Target, an MbcA/ParS/Xre antitoxin family protein from Marinobacter: MARQNQTAIQSVPTADDSQIHTAIPVVLNILDKWQCTEEEKRALLGQLPRSSFYRLQKTPQSVRVTVDLADRLAYLLNIHAGLRLILSDPESVYGWVRRPNDHVWFRGRSAMEIMASGRMEDLIDVFRHIDAARGGWW

Starting design, a 69-residue minibinder: PLFDVDDLSPDDRRYFERMYEVALEIVREFAFPDNPDPTDEEIEYATDEVMILLIPQYRRYLAMVRGEN

Backbone model:
Amino acid sequence: MARQNQTAIQSVPTADDSQIHTAIPVVLNILDKWQCTEEEKRALLGQLPRSSFYRLQKTPQSVRVTVDLADRLAYLLNIHAGLRLILSDPESVYGWVRRPNDHVWFRGRSAMEIMASGRMEDLIDVFRHIDAARGGWW
Amino acid sequence: PLFDVDDLSPDDRRYFERMYEVALEIVREFAFPDNPDPTDEEIEYATDEVMILLIPQYRRYLAMVRGEN
């Protein structure tokens, strides 16, 4: 098979297992600040079985990182980062996900109620709403 | 550098720099729970790792704002 790469031009790096393993404890700590229950944490991570969730907490380096898990960790991290970009008060940054939201898309639900479905689409949509709120002020 | 900011518009560069500041805050707060005094090099490495995870969503944001489909 032909070798690929040469002086590959790298416009933006892509994540690999190193970045994801670094992110696991960070994201789990974020979820603790959101006061997630174990059930909520497992749902956010794609309905992880309890044994897989235990390994993620105790020995994250031993976890095989699927594309779905990596994407969810990245979106959860990006949701939190987006909240830090648009909110200045720590209590608001950590509380936002549980507050009922009257926006037409939320219809009075909190972001956590929506994301607890376990669907990737819901994580993406919550992030998109946060990111759109930021983009409207440039 | 993980991302060449010199190719960005002034507004995009400002956003990237704010993202880096946010990544640094996240790392300082959450990345070293068992080490209360990480070195500057440890902090910088972890911040770069977090930034790699933030950049793809930044690119998606730019596409949405510019109406690219």
């Amino acid at each position: 098979m032909a070798r690929q790469n040469q002086t590959a031009i790298q416009s933006v790096p892509t994540a690999d297992d190193s970045q994801i393993h670094t992110a696991i404890p960070v994201v789990l700590n974020i979820l603790d600040k959101w006061q997630c229950t174990e059930e909520e944490k497992r749902a956010l991570l794609g309905q992880l079985p309890r044994s897989s969730f235990y390994r993620l907490q105790k020995t994250p380096q031993s976890v095989r990182v699927t594309v779905d898990l990596a994407d969810r960790l990245a979106y959860l991290l990006n949701i939190h980062a987006g909240l830090r970009l648009i909110l200045s008060d720590p209590e608001s940054v950590y509380g936002w996900v549980r507050r009922p939201n009257d926006h037409v898309w939320f219809r009075g639900r909190s972001a956590m109620e929506i994301m607890a479905s376990g669907r990737m689409e819901d994580l993406i949509d919550v992030f998109r709403h946060i990111d759109a709120a930021r983009g409207g002020w440039w | 550098p993980l991302f060449d900011v010199d190719d960005l518009s002034p507004d995009d560069r400002r956003y990237f720099e704010r993202m880096y500041e946010v990544a640094l805050e996240i790392v300082r707060e959450f990345a070293f729970p068992d080490n209360p005094d990480p070195t500057d090099e440890e902090i910088e490495y972890a911040t770069d790792e977090v930034m790699i995870l933030l950049i793809p969503q930044y690119r998606r944001y730019l596409a949405m704002v510019r109406g690219e489909n």

The binder starts with two helices against a mostly helical site. Helix 1 covers target Ala81, Arg84 and Leu85 and extends to target Val26, Ile30 and Tyr94. Helix 2 runs from target Gln19 and Thr22, across Leu77 and Asn78, toward Phe127 and Arg134. Every structure and binding outcome here comes from computation, with nothing measured. Mutations always refer to the binder, and each variant is built on the running best and compared with it.

## Variant 1: L54R

With L54R in helix 2, predicted binding is weaker. Binder Leu54 rests against target Leu77, Asn78 and Ala81. Arginine adds a hydrogen bond to Asn78 but loses Ala81, and the binder shifts. The new bond probably cannot repay the cost of putting a charge on this largely nonpolar patch.

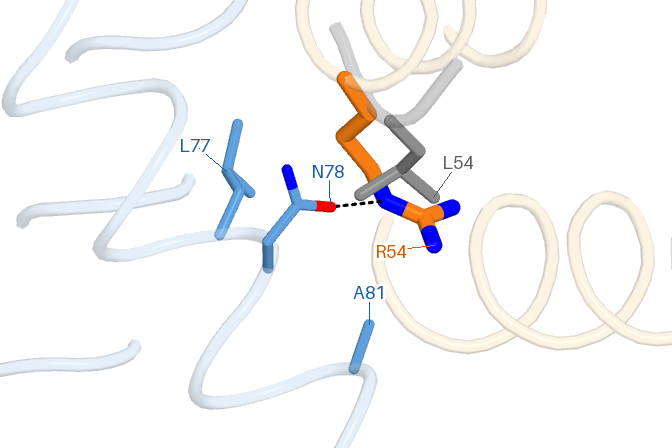
L54R is shown with the old side chain in gray, the new one in orange, and target Leu77, Asn78 and Ala81 in blue. Dashes in these pictures mark polar contacts in a single prediction; only those that persist from model to model count as bonds in the text.

## Variant 2: F30R

F30R, near the end of helix 1, decreases predicted affinity. The phenylalanine nestles among target Val26, Asn29, Ile30, Lys33 and Tyr94. Arginine keeps only Asn29 and Lys33, bringing its positive charge close to the lysine's. Lost hydrophobic packing and repulsion may both contribute.

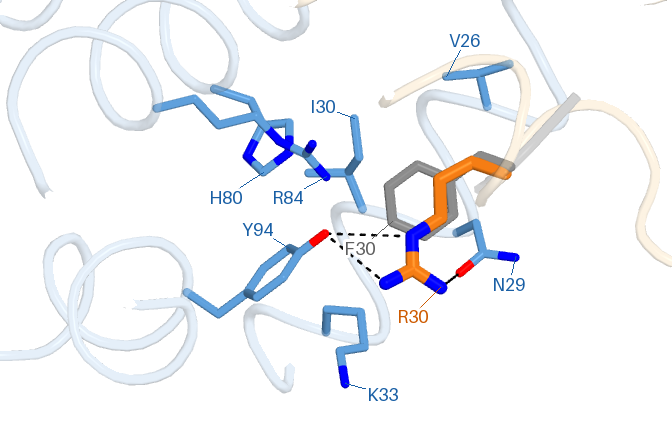
F30R is shown among target Val26, Asn29, Ile30, Lys33 and Tyr94.

## Variant 3: E29R

Reversing a helix 1 charge with E29R leaves predicted binding about the same. The salt bridge from binder Glu29 to target Arg84 disappears, while arginine still hydrogen-bonds to target Tyr94. The bridge seems dispensable, though a shift in pose may mask its loss.

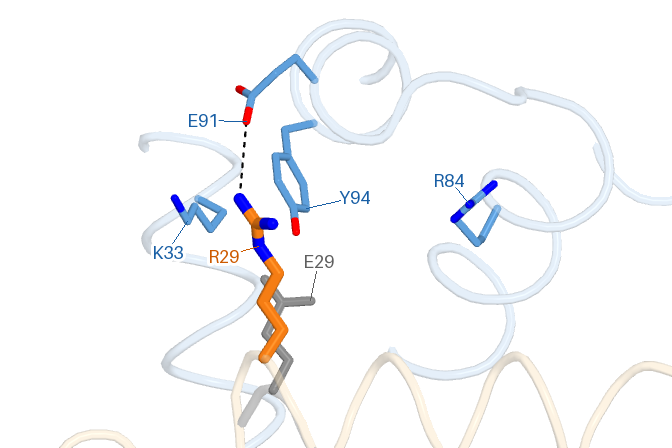
E29R appears beside target Lys33, Arg84, Glu91 and Tyr94.

## Variant 4: E29H

E29H makes little difference to predicted affinity. Histidine holds no lasting contact, so the links to target Arg84 and Tyr94 both go. This suggests that the position contributes little despite its well-matched polar partners. The starting design remains the running best.

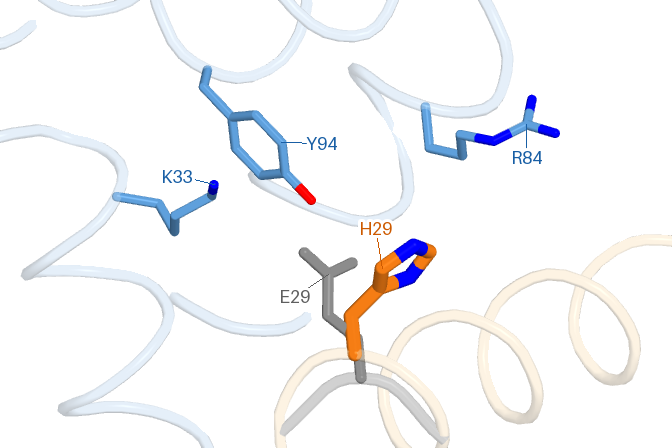
E29H is drawn with target Lys33, Arg84 and Tyr94.

## Variant 5: Y58F

Y58F removes a hydroxyl from helix 2, and the modelled interface improves. Neither ring touches the target consistently, so direct contacts do not explain the gain. It may come from the altered pose, in which binder Tyr15 hydrogen-bonds to target Arg134 and binder Gln57 to target Asn78, while both give up some packing. Y58F is carried forward.

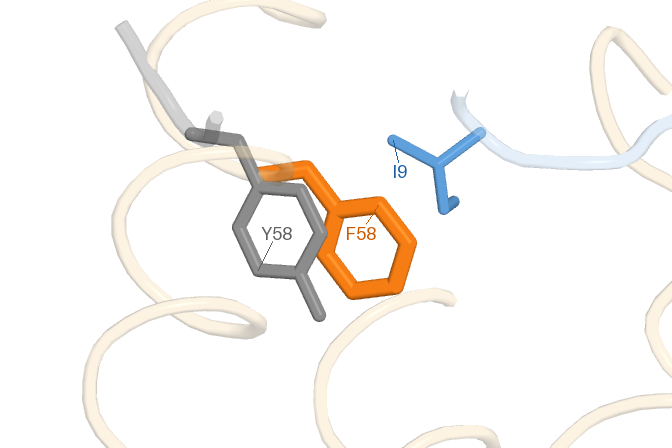
Y58F is shown with target Ile9.

## Variant 6: A31F

Predicted affinity decreases with A31F in helix 1. Alanine only grazes target Pro25 and Val26, whereas phenylalanine presses against target Thr22 and Val26. The binder moves, losing hydrogen bonds from its Phe30 backbone to target Asn29 and from its Glu49 to target Ser18. The added bulk seems to displace useful contacts.

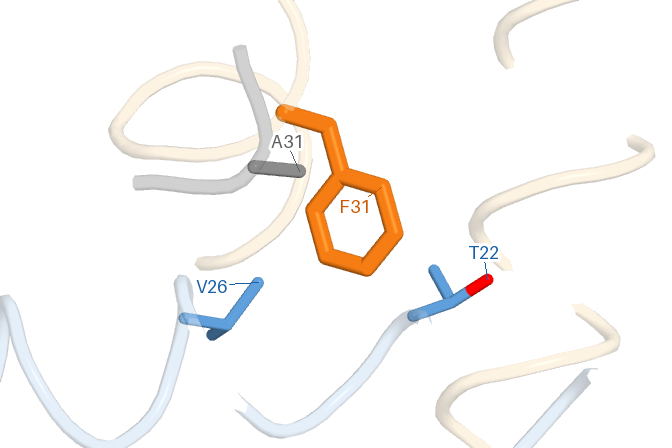
A31F appears with target Thr22 and Val26.

## Variant 7: R18M

R18M in helix 1 gives weaker predicted binding. Methionine preserves packing against target Leu85 but cannot replace arginine's hydrogen bond to the backbone of target Arg84. As the pose changes, binder Gln57 also loses its bonds to target Asn78, so the cost may be spread across both helices.

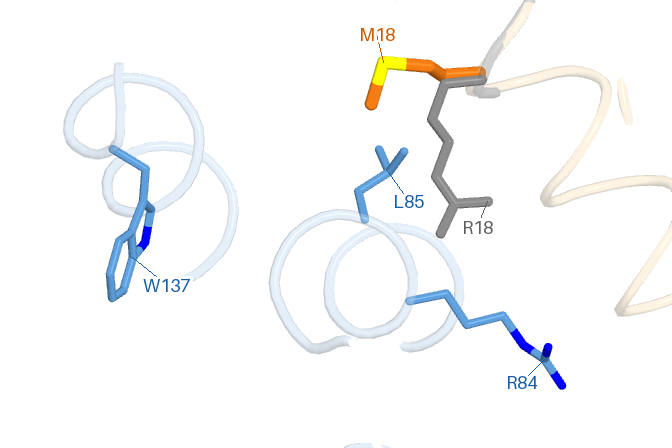
R18M is drawn beside target Arg84, Leu85 and Trp137.

## Variant 8: Y61K

The modelled interface deteriorates with Y61K in helix 2. Tyrosine lies against target Arg134, while lysine merely brushes target Trp137, and the hydrogen bonds gained in variant 5 disappear. An aromatic ring is plausibly a better neighbour for arginine than another positive charge.

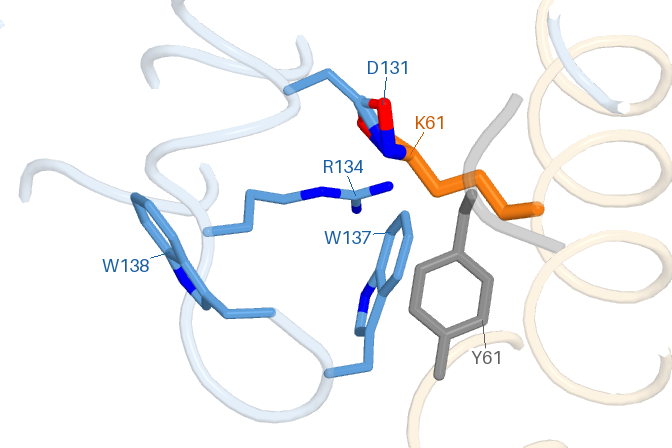
Y61K is shown with target Asp131, Arg134, Trp137 and Trp138.

## Variant 9: F30I

F30I keeps the position hydrophobic, but predicted affinity decreases. Isoleucine retains target Val26, Asn29 and Ile30 without reaching Lys33 or Tyr94. Taken with F30R, this suggests that the pocket favors the size and shape of a ring as well as its nonpolar character.

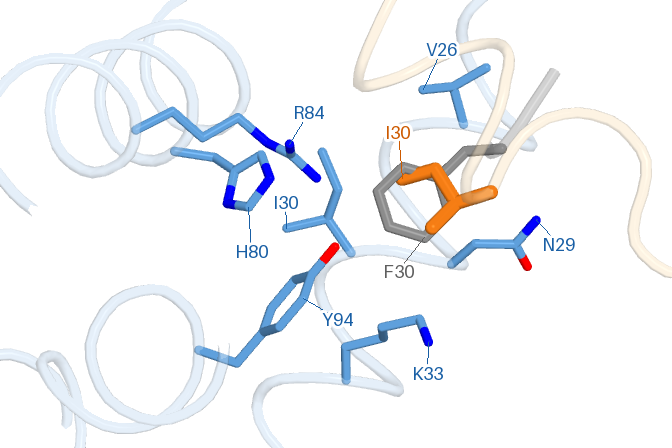
F30I appears among target Val26, Asn29, Ile30, Lys33 and Tyr94.

## Variant 10: L53F

With L53F in helix 2, predicted binding is weaker. The ring keeps leucine's contacts with target Gln19, Leu77 and Asn78 and adds Ile20, Ala23 and Ala74. However, binder Glu49 loses its hydrogen bond to target Gln19, and binder Leu54 leaves target Leu77. The larger side chain may gain contacts at its neighbours' expense.

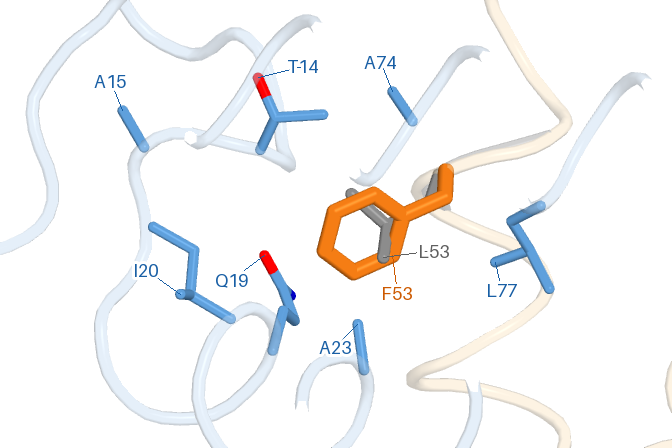
L53F is drawn with target Gln19, Ile20, Ala23, Ala74 and Leu77.

## Variant 11: M19H, F58M, Y61P

Together, M19H, F58M and Y61P leave predicted affinity essentially unchanged. Binder His19 in helix 1 keeps methionine's contact with target Leu85 and adds a hydrogen bond to target Arg134. In helix 2, binder Pro61 loses tyrosine's packing against that arginine, and position 58 still has no stable partner. Gains and losses may cancel, and the set is not kept.

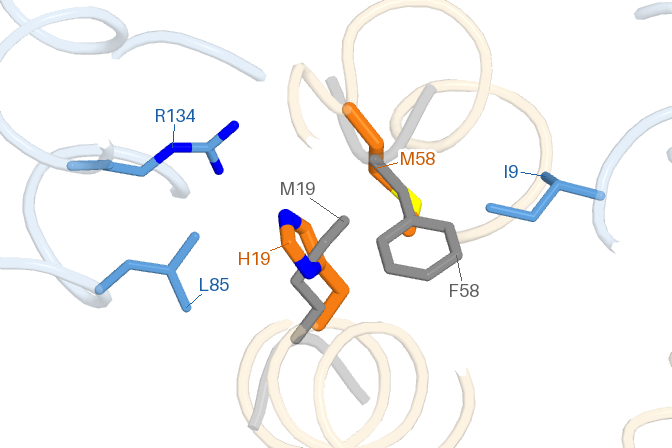
M19H and F58M are shown with target Ile9, Leu85 and Arg134.

## Variant 12: Y15F, V22I, L53F

Combining Y15F, V22I and L53F makes the modelled interface deteriorate. In helix 1, binder Phe15 lacks tyrosine's hydrogen bond to target Arg134, while binder Ile22 keeps valine's partners. Binder Phe53 again spreads over more surface as binder Glu49 loses its bond to target Gln19. L53F is unfavorable alone, but the roles of the other two cannot be separated.

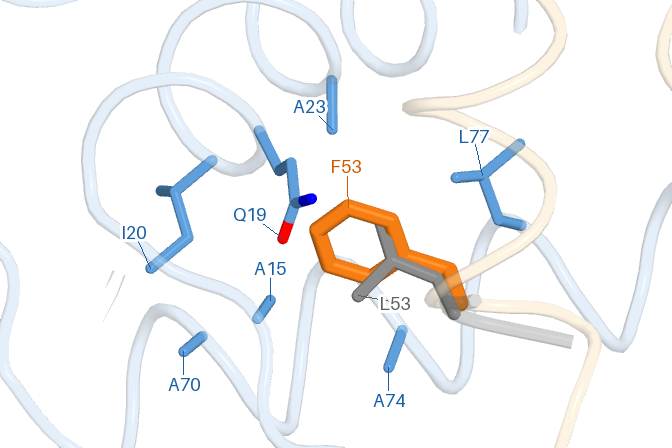
L53F appears among target Ala15, Gln19, Ile20, Ala23, Ala74 and Leu77.

## Variant 13: P1M, Y15F, V22L

With P1M, Y15F and V22L, predicted binding is far weaker. The binder's first residue has no lasting contact in either form, and its Phe15 keeps target Trp138 but loses Arg134. Binder Leu22 still meets target Ala81, Arg84 and Leu85, yet the pose shifts and binder Glu49 leaves target Ser18. Leucine may be too long for the valine's space, though no variant isolates it.

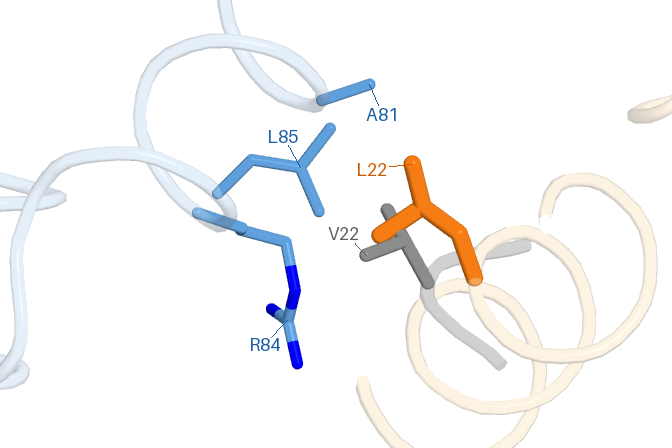
V22L is drawn against target Ala81, Arg84 and Leu85.

## Variant 14: D11E, P56D, Q57N

With D11E, P56D and Q57N, predicted affinity increases. Binder positions 11 and 56 previously have no stable partners. Now Glu11 in helix 1 grazes target Arg134, while Asp56 in helix 2 meets target Thr14 and hydrogen-bonds to the backbone of target Ala15. The shorter binder Asn57 retains a bond to target Asn78 and trades target Phe127 for Ala74 and Tyr75.

The binder also resettles, and its Asp12 forms a salt bridge with target Arg134. Better polar fit and removal of a proline from the helix could both help, but the gain belongs to the set. All three join Y58F in the running best.

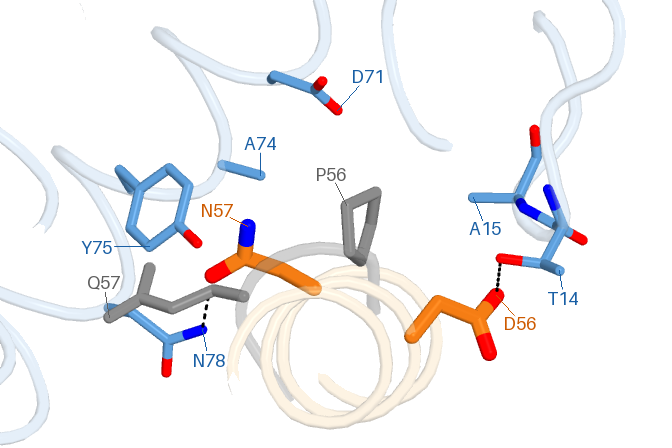
Q57N and P56D are shown with target Thr14, Ala15, Ala74, Tyr75 and Asn78, with the old binder laid onto the new pose.

## Variant 15: R18E, E49D, Y61I

R18E, E49D and Y61I together decrease predicted affinity. Binder Glu18 swaps contact with target Leu85 for a salt bridge to target Arg134. The shorter binder Asp49 holds target Gln19 and Thr22 but misses Ser18. Binder Tyr61 by now touches target Tyr75, Ile124, Phe127 and Arg128 and hydrogen-bonds to Asp131, whereas isoleucine keeps only Tyr75 and Phe127. These losses apparently outweigh the new bridge.

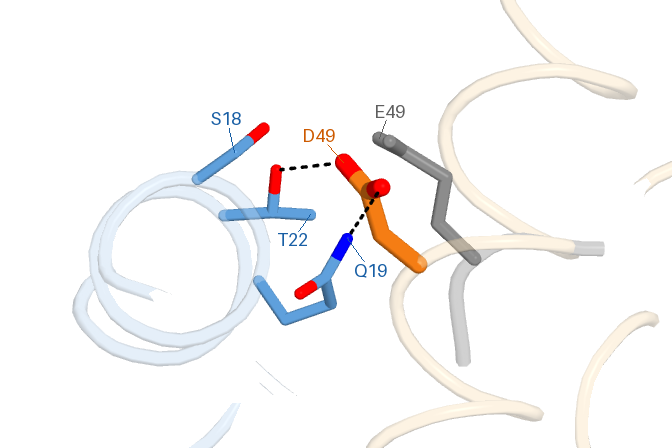
E49D appears beside target Ser18, Gln19 and Thr22.

## Variant 16: M19N

Predicted binding holds about level with M19N. Methionine sits against target Ala81 and Leu85, while asparagine only skims target Leu85 and Trp138. New backbone hydrogen bonds from binder Asp7 and Ser9 to target Gln10 may offset the lost packing. The running best keeps methionine.

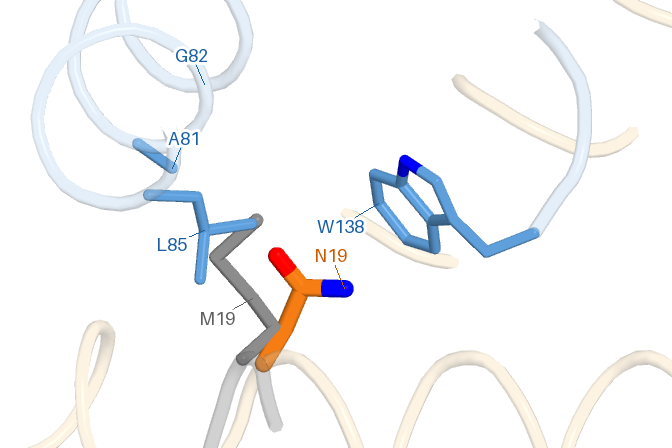
M19N is drawn with target Ala81, Gly82, Leu85 and Trp138.

## Variant 17: F58R

F58R leaves predicted affinity much as it is. Binder Phe58 touches target Phe127 in the current pose. Arginine keeps that contact, forms a salt bridge with target Asp131 and hydrogen-bonds to the backbone of target Trp137. It also approaches the positive target Arg134, which loses its bridge to binder Asp12. These effects may balance, and the mutation is not kept.

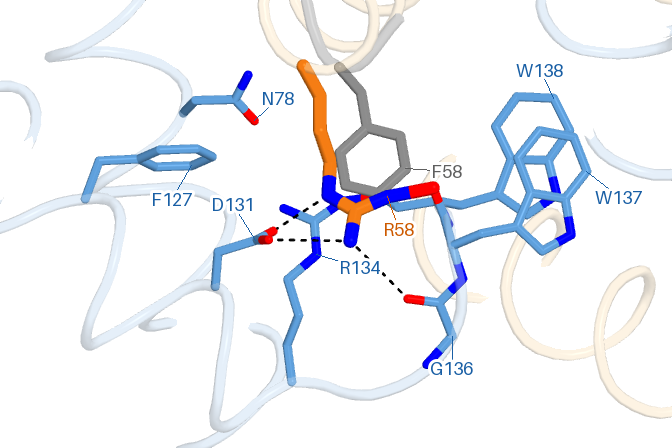
F58R is shown among target Phe127, Asp131, Arg134, Trp137 and Trp138.

## Variant 18: F30I, L53P, R66Y

With F30I, L53P and R66Y, the modelled interface deteriorates sharply. The binder's new isoleucine loses target Ile30 and Tyr94. Binder Pro53 makes only glancing contacts where leucine fits against target Ile20 and Ala74, and it may distort helix 2. Further along that helix, binder Tyr66 gives up a salt bridge to target Asp131. F30I is already unfavorable alone on an earlier design, and the others may compound it.

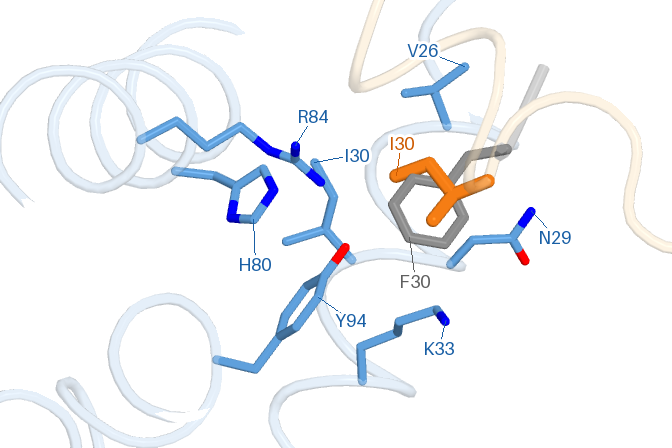
F30I is drawn with target Val26, Asn29, Ile30, Lys33 and Tyr94.

## Variant 19: R18K, E49L, L53F

R18K, E49L and L53F give weaker predicted binding. Binder Lys18 scarcely reaches target Leu85, which arginine rests against. Binder Leu49 stays by target Gln19 and Thr22 but cannot make glutamate's hydrogen bonds to them or to Ser18. Binder Phe53 again touches more residues than leucine, but the extra packing does not appear to compensate.

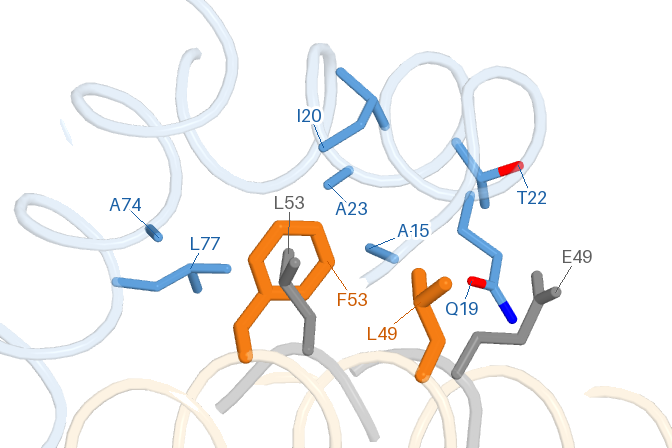
L53F and E49L appear with target Gln19, Ile20, Thr22, Ala23, Ala74 and Leu77.

## The resulting design

The overall best is variant 14, which carries D11E, P56D, Q57N and Y58F. Its predicted binding is far stronger than that of the starting design, and its interface is modelled with confidence.

Final sequence: PLFDVDDLSPEDRRYFERMYEVALEIVREFAFPDNPDPTDEEIEYATDEVMILLIDNFRRYLAMVRGEN

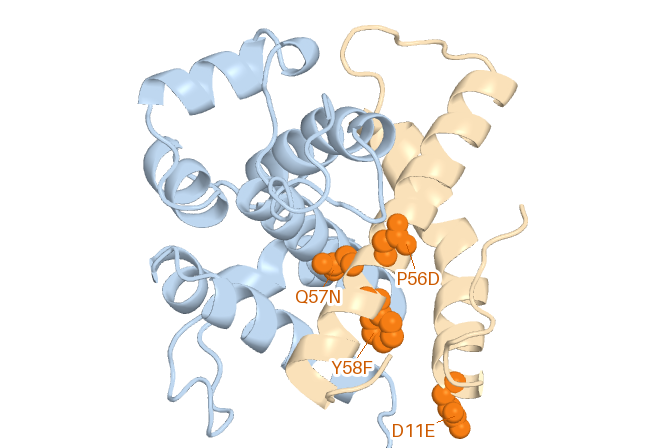
The whole final complex is shown with the target in pale blue, the binder in pale orange and the side chains that differ from the start as orange spheres.

## What this target wants

The predictions favor a closely fitted hydrophobic core. Binder Phe30 fills the pocket around target Val26, Ile30 and Tyr94, and binder Leu53 and Leu54 cover target Ile20, Ala74, Leu77 and Ala81. Single mutations also support keeping binder Ala31 small, Arg18 beside target Leu85, and the aromatic Tyr61 near target Phe127 and Asp131. At binder position 58, phenylalanine is preferred to tyrosine, though arginine does about as well as phenylalanine.

Around this core, the predictions favor polar side chains of suitable reach: binder Glu49 for target Ser18, Gln19 and Thr22, binder Asp56 for the backbone of target Ala15, and binder Asn57 for target Asn78. Support for these, and for binder Tyr15 and Val22 beside target Leu85, comes only from combined mutations. Binder positions 19 and 29 appear more tolerant.

The predictions disfavor arginine at binder positions 30 and 54, isoleucine at 30, lysine at 61, and phenylalanine at 31 or 53, with proline at 53 also suspect. On this surface, a larger side chain can touch more of the target and still lower predicted affinity, so a new contact needs weighing against those it displaces.